The target is a TfoX N-terminal domain-containing protein from Rubellimicrobium mesophilum, possibly just one domain of it: MDLAMRDRDLEQRLRADLTTRDGITETTMFGSLAFLLRGNLLACASHEGLLARLGRGNEGWALALPGVTTPMSGTRSMKGWVRLPPGLAADPALRARVLDAATAFVASLPPK

The starting binder is a nanobody: EVQLVESGGGLVQAGGSLRLSCVASGITLSNSVMAWYRQPPGNERDWVATIYKDLTKYADSVKGRFTVSRDNAKNTLYLQMNSLEPEDTATYYCWDYFSKIWGQGTLVTVSS

Predicted starting complex, target first:
């Protein structure tokens, strides 16, 4: 059942996990909380779960988990990105692994 | 030293069952993302199943026939294989996504 567009609990968890990391900024994108690392999109929280940028070739382990998907931008799959459903995104150990992997990849990108 | 040791392979008739074990030492399996892969003769390793805590995911070719499970007290991963087919003939490996360690493999031969 679709209950809400935002997931305020997930937003709070991401904020707690990320706010102390150097170079992190927040914004609201399409009604969802998004986090940038030096100007590059790192992760988003919404009612659909945790969207994270792992980088092409780095997402395989996460996609092997049940319910983790490659997100779509229109008709185009966003290879290198994963979406964890809310149940998995609520797991602090898994969420930390995802955010660490995303941070490592996004940190390798030129800042904006 | 981290090791994964598979056992339980052997020769079995089509329609039969086997249970494979993967005993871990030097790591704790309880919060890791673990998988079974298999390598048919002359082919690449194919993903079979993943387990994270109580969550599991299976390759379409084994759904309904194979069950992955874990005994945290014994630090052991299991693969119960039922309704075996000749196409299931392979060397089976366990894999730890977080430590990036393979086991040495256990051979399963399914005769017609």
């Amino acid at each position: 059942m679709d209950l809400a567009m935002r997931d305020r609990d997930l937003e709070q968890r991401l904020r707690a996990d990320l706010t102390t990391r150097d170079g992190i900024t927040e914004t609201t994108m399409f009604g969802s909380l998004a986090f940038l690392l030096r100007g590059n999109l790192l992760a988003c929280a919404s009612h659909e779960g945790l969207l994270a940028r792992l980088g092409r070739g780095n997402e395989g382990w996460a996609l092997a988990l049940p319910g983790v998907t490659t997100p779509m931008s229109g008709t185009r799959s966003m290879k290198g990105w994963v979406r964890l459903p809310p149940g998995l995104a609520a797991d602090p150990a898994l969420r930390a692994r995802v955010l660490d992997a995303a941070t490592a990849f996004v940190a390798s990108l030129p800042p904006k | 030293e981290v090791q994964l040791v598979e056992s339980g392979g052997g020769l079995v008739q089509a329609g039969g069952s086997l249970r494979l074990s993967c005993v871990a030492s030097g790591i704790t399996l309880s919060n890791s993302v673990m998988a079974w892969y298999r390598q048919p003769p002359g082919n690449e390793r194919d993903w079979v199943a993943t387990i994270y805590k109580d969550l599991t995911k299976y390759a379409d070719s084994v759904k309904g026939r194979f069950t992955v499970s874990r005994d945290n007290a014994k630090n052991t991963l299991y693969l119960q294989m039922n309704s075996l087919e000749p196409e299931d003939t392979a060397t089976y490996y366990c894999w730890d996504y977080f430590s990036k360690i393979w086991g040495q493999g256990t051979l399963v031969t399914v005769s017609s």

The site on the target comprises Trp61, Leu63, Ala64, Leu88, Leu94 and Arg97 in helices, and Leu65, Pro66, Val68 and Asp91 in loops. All structures and outcomes here are computed predictions, and none comes from an assay. Each trial mutates the template, meaning the best nanobody so far, numbered sequentially along its chain.

## Trial 1: position 57

Problem: In CDR2, Lys57 hydrogen-bonds to the backbone of the target's Leu63 and lies against Ala64 and Pro66. What does phenylalanine in its place do?

Solution: Computed binding drops sharply, and no reliable pose emerges. The ring cannot donate that hydrogen bond, a likely cause.

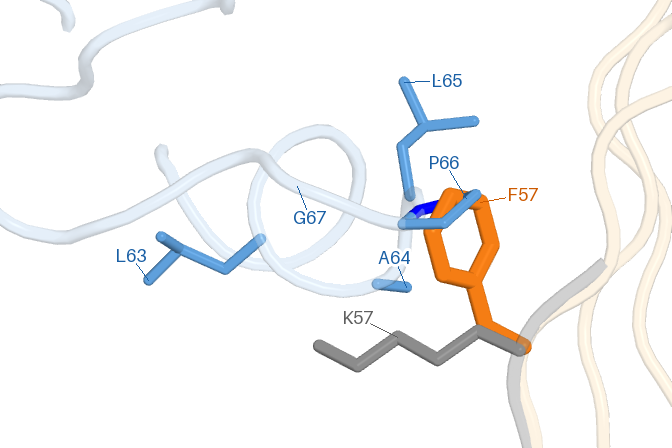
Phenylalanine in place of Lys57, overlaid on the template's pose near Leu63, Ala64 and Pro66, with the old side chain gray, the new orange and the target blue. The close-ups each come from a single predicted structure, whose polar contacts are dashed; the description keeps to bonds found in a majority of the models.

## Trial 2: position 52

Problem: Tyr52 in CDR2 contacts the target's Leu65 and Leu94 and hydrogen-bonds to Asp91. How does leucine fare there?

Solution: The variant ranks far lower, with its placement uncertain. Leucine is hydrophobic but probably misses tyrosine's reach and hydroxyl.

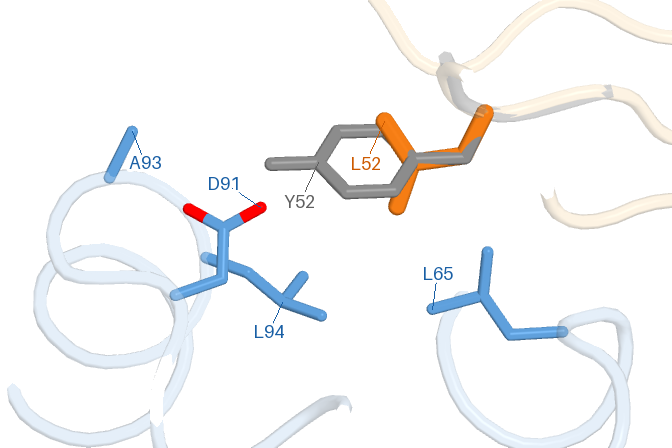
Leucine in place of Tyr52, overlaid near Leu65, Asp91 and Leu94.

## Trial 3: positions 54 and 99

Problem: Neither Asp54 in CDR2 nor Ser99 in CDR3 steadily touches the target. What happens with glycine in place of Asp54 and alanine in place of Ser99?

Solution: The pair is predicted to be helpful and enters the template. Neither new residue makes steady contact, so the interface offers no explanation, and neither can be credited alone.

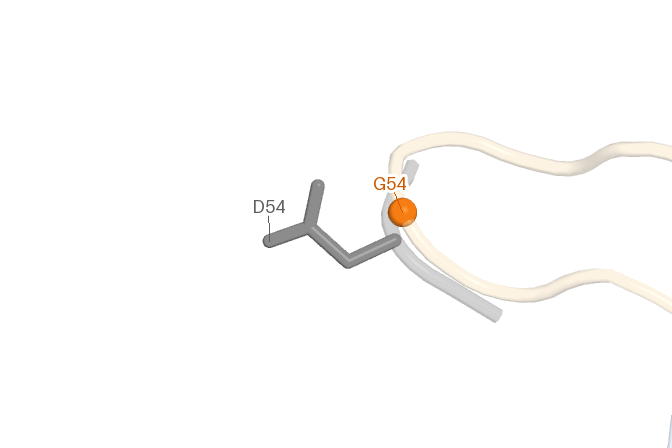
Glycine in place of Asp54, with no target residue close enough to draw.

## Trial 4: position 56

Problem: Thr56 in CDR2 only grazes the target's Pro66. What does serine do there?

Solution: Computed binding holds about level, and the template stands. Serine grazes Pro66 too, so threonine's methyl group seems to add little.

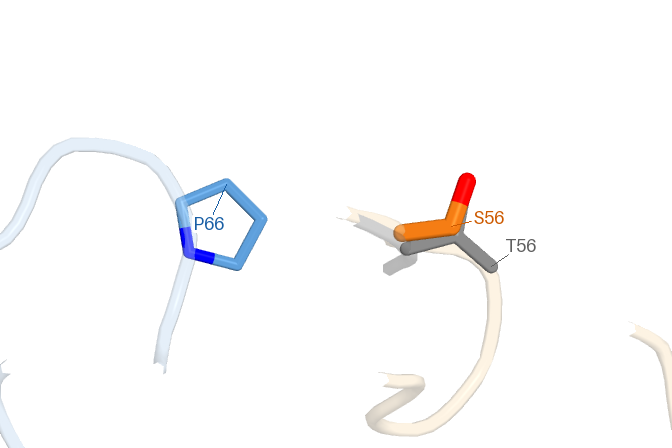
Serine in place of Thr56, beside Pro66.

## Trial 5: positions 53 and 57

Problem: Lys53 in CDR2 forms a salt bridge with the target's Asp91, while Lys57 meets the Leu63 backbone and Pro66. What follows from phenylalanine in place of Lys53 and tryptophan in place of Lys57?

Solution: This design is far less likely to bind, by the model, and has no dependable pose. Losing either charged side chain could be responsible.

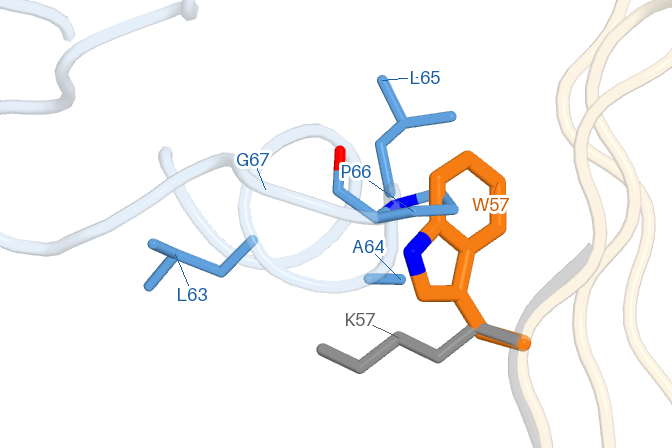
Tryptophan in place of Lys57, overlaid near Leu63 and Pro66.

## Trial 6: position 55

Problem: Leu55 in CDR2 rests against the target's Pro66 and Leu88. How does arginine compare?

Solution: It is predicted to bind worse. Arginine reaches the same residues, but its charge probably suits this nonpolar patch poorly.

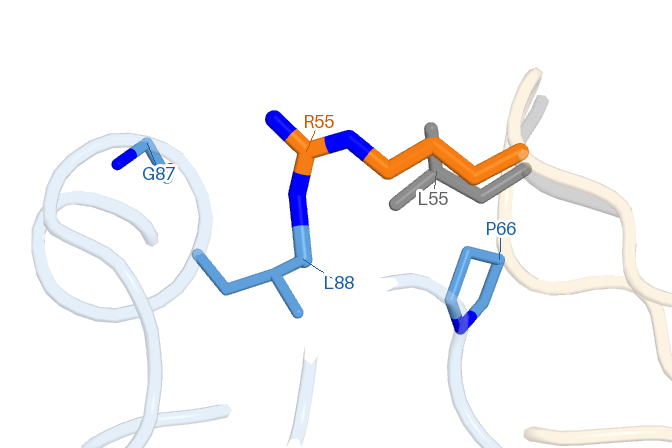
Arginine in place of Leu55, beside Pro66 and Leu88.

## Trial 7: position 50

Problem: Thr50 in CDR2 sits against the target's Ala64. What changes with serine?

Solution: Computed binding goes up, and Ser50 joins the template. It still touches Ala64 and now hydrogen-bonds to its backbone. Shedding the methyl group may let the hydroxyl turn into position.

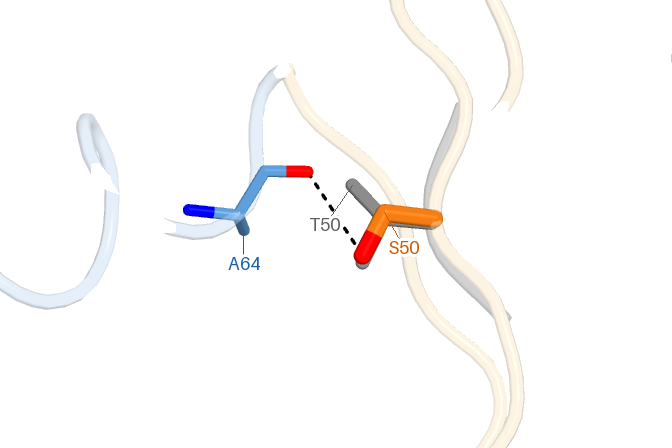
Serine in place of Thr50, beside Ala64.

## Trial 8: position 52

Problem: Tyr52 touches the target's Leu65 and Leu94 and hydrogen-bonds to Asp91. What is the effect of lysine there?

Solution: The mutation is predicted to be very harmful, leaving the pose unresolved. Lysine could pair with aspartate, but presumably cannot replace a ring between the leucines.

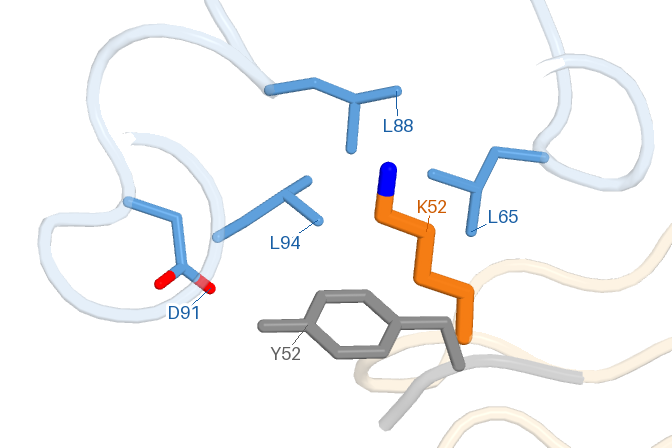
Lysine in place of Tyr52, overlaid near Leu65, Asp91 and Leu94.

## Trial 9: position 33

Problem: Val33 in CDR1 contacts the target's Leu65. How does leucine fare in its place?

Solution: It ranks higher and is carried forward. Leu33 reaches both Ala64 and Leu65, and Tyr52 now also touches the target's Leu88. Ser50 keeps its hydrogen bond but otherwise loses contact with Ala64. The longer side chain probably fills the space better.

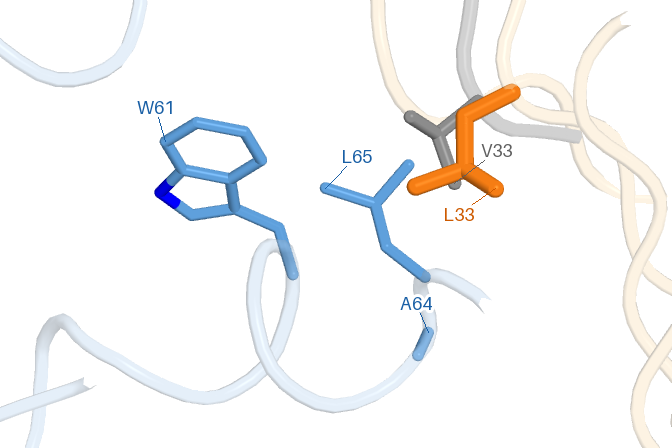
Leucine in place of Val33, near Trp61, Ala64 and Leu65.

## Trial 10: position 33

Problem: Leu33 lies against the target's Ala64 and Leu65. What does proline do there?

Solution: Predicted binding falls steeply. Proline retains only Leu65. Tyr52 loses the target's Leu65 and Leu94, and Leu55 loses Leu88. New contacts, from Trp47 to the target's Ala64, Ser50 to Pro66 and Lys57 to the Val68 backbone, do not compensate. The short, rigid residue seems to shift the whole fit.

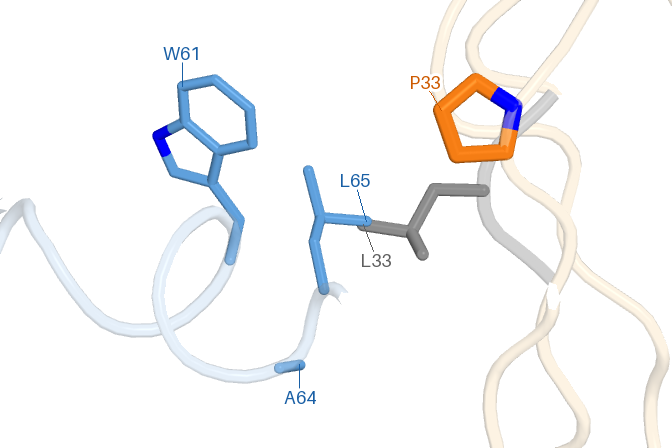
Proline in place of Leu33, near Ala64 and Leu65.

## Trial 11: position 98

Problem: Phe98 in CDR3 leans on the target's Trp61 and Arg97. What happens with leucine?

Solution: The design ranks much lower and finds no convincing pose. A flat aromatic face probably suits tryptophan and arginine better than a branched chain does.

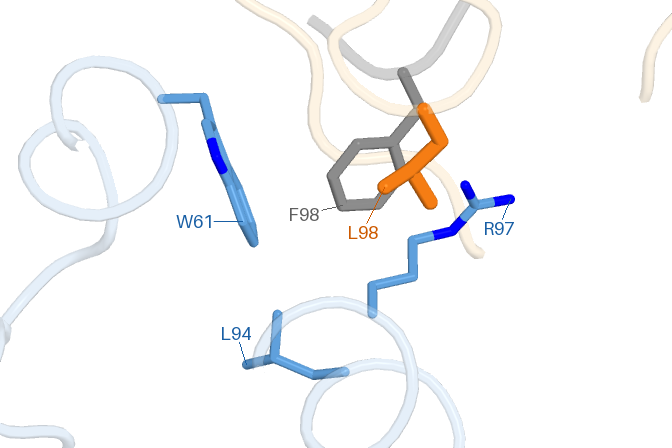
Leucine in place of Phe98, near Trp61, Leu94 and Arg97.

## Trial 12: position 56

Problem: Thr56 brushes the target's Pro66. How does aspartate compare?

Solution: The mutation is predicted to be harmless but no gain, so Thr56 stays. Aspartate makes the same faint contact, suggesting an exposed position that tolerates charge.

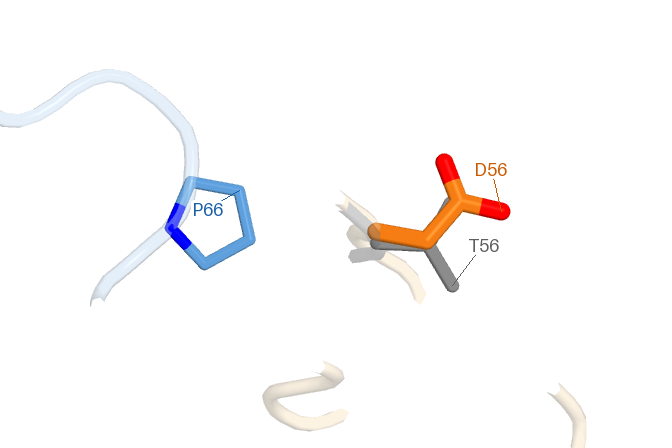
Aspartate in place of Thr56, beside Pro66.

## Trial 13: positions 57 and 98

Problem: Lys57 meets the target's Leu63 backbone and Pro66, and Phe98 meets Trp61 and Arg97. What does histidine in place of each do?

Solution: Binding becomes much less likely, by the model, with no trustworthy pose. Histidine is shorter than lysine and more polar than phenylalanine, and either difference may matter.

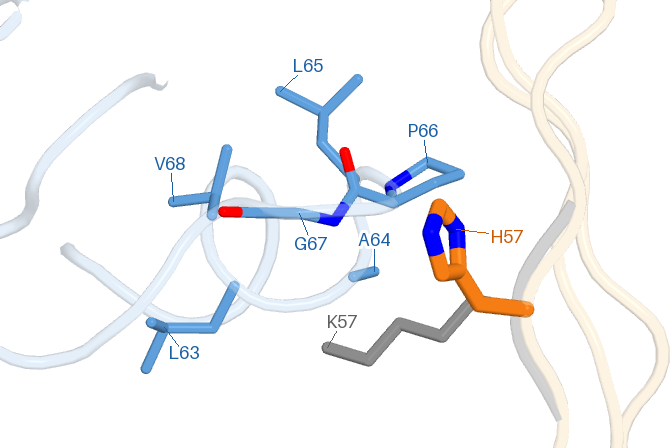
Histidine in place of Lys57, overlaid near Leu63 and Pro66.

## Trial 14: position 97

Problem: The binder's Tyr97, in CDR3, covers the target's Trp61 and Ala64. What follows from glycine in its place?

Solution: The ranking hardly moves, and the template is unchanged. Glycine scarcely touches Trp61, but the binder's Trp95 now meets Trp61 and Ala64, and Phe98 reaches Leu94. These gains may offset the missing ring, along with the packing lost between Tyr52 and Asp91 and between Leu55 and Leu88.

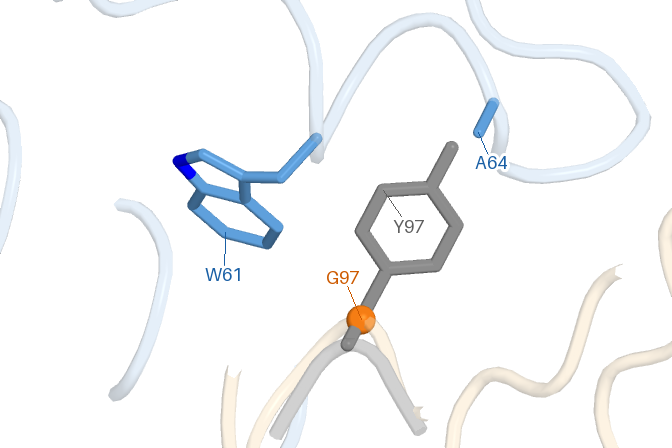
Glycine in place of Tyr97, near Trp61 and Ala64.

## Trial 15: position 52

Problem: Tyr52 touches the target's Leu65, Leu88 and Leu94 and hydrogen-bonds to Asp91. How does serine fare there?

Solution: It is predicted to bind far worse, without a settled pose. Serine has a hydroxyl but is probably too short to reach Asp91 or cover the leucines.

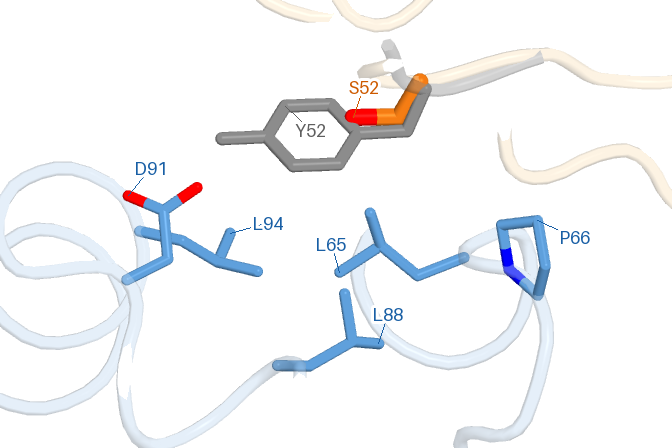
Serine in place of Tyr52, overlaid near Leu65, Leu88, Asp91 and Leu94.

## Trial 16: position 55

Problem: Leu55 contacts the target's Pro66 and Leu88. What does tryptophan do in its place?

Solution: Computed binding goes down markedly. Tryptophan keeps both contacts and adds the target's Gly87, while Leu33 moves from Ala64 to Trp61. The bulky ring may push the binder out of its preferred position.

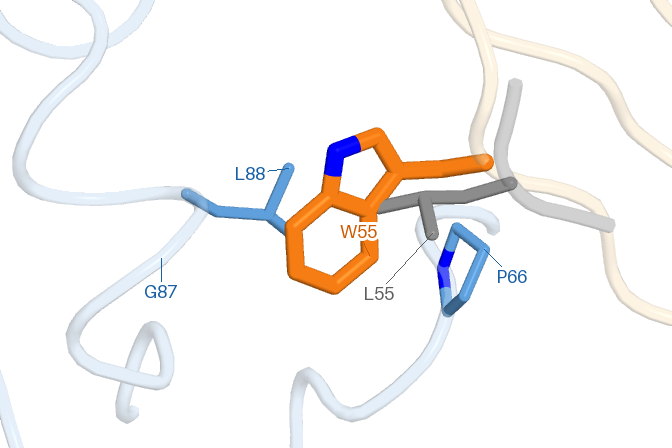
Tryptophan in place of Leu55, beside Pro66, Gly87 and Leu88.

## Trial 17: positions 50 and 56

Problem: Ser50 hydrogen-bonds to the backbone of the target's Ala64, and Thr56 skims Pro66. What happens with phenylalanine in place of Ser50 and tyrosine in place of Thr56?

Solution: The pair ranks far lower, and its pose is uncertain. Crowding and a lost hydrogen bond at position 50 are plausible causes, though the mutations are not separated.

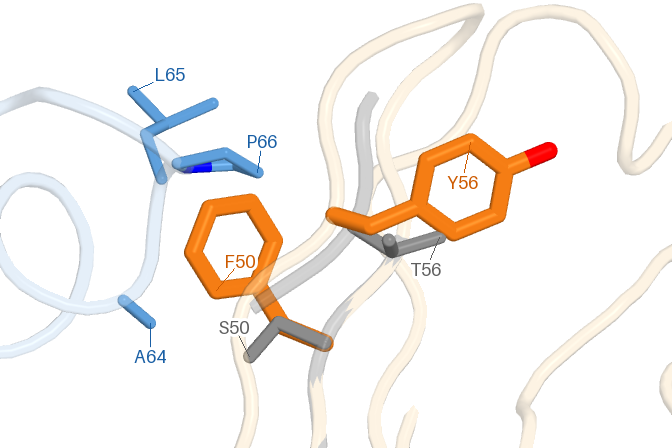
Phenylalanine in place of Ser50 and tyrosine in place of Thr56, overlaid near Ala64, Leu65 and Pro66.

## Trial 18: position 50

Problem: Ser50 hydrogen-bonds to the target's Ala64 backbone. What is the effect of tyrosine there?

Solution: It is predicted to be very harmful, and no reliable pose appears. Despite its hydroxyl, tyrosine is probably too large for this spot.

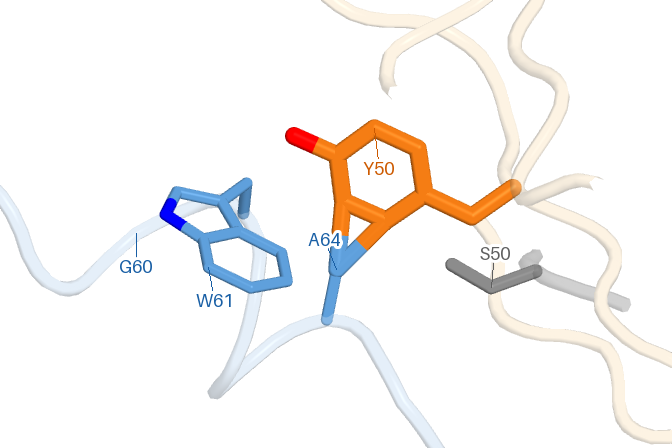
Tyrosine in place of Ser50, overlaid near Trp61 and Ala64.

## What the target wants

The best design is the template left by trial 9, carrying Leu33, Ser50, Gly54 and Ala99: EVQLVESGGGLVQAGGSLRLSCVASGITLSNSLMAWYRQPPGNERDWVASIYKGLTKYADSVKGRFTVSRDNAKNTLYLQMNSLEPEDTATYYCWDYFAKIWGQGTLVTVSS

It ranks far higher than the start, and its interface is predicted with confidence.

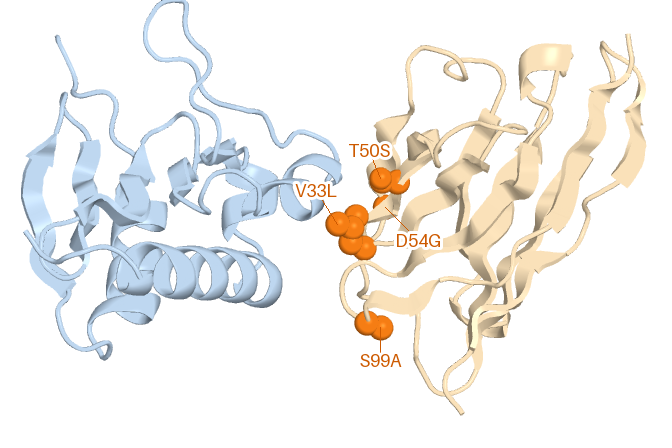
The final complex, with the target pale blue, the binder pale orange and side chains that differ from the start as orange spheres.

The predictions favor medium-sized hydrophobic side chains against the target's nonpolar loop: leucine at 33 for Ala64 and Leu65, and leucine at 55 for Pro66 and Leu88. Aromatic rings are favored at 52, where tyrosine spans the target's leucines and hydrogen-bonds to Asp91, and at 98, where phenylalanine meets Trp61 and Arg97.

The preferred polar anchors are a small serine at 50 for the Ala64 backbone and a long lysine at 57 for the Leu63 backbone. Lys53 pairs with Asp91, though it is never mutated alone. Gly54 and Ala99 are favored as a pair, while position 56 tolerates serine or aspartate and position 97 tolerates glycine.

The predictions argue against proline at 33, rings at 50 or 57, arginine or tryptophan at 55, and giving up the aromatic side chain at 52 or 98.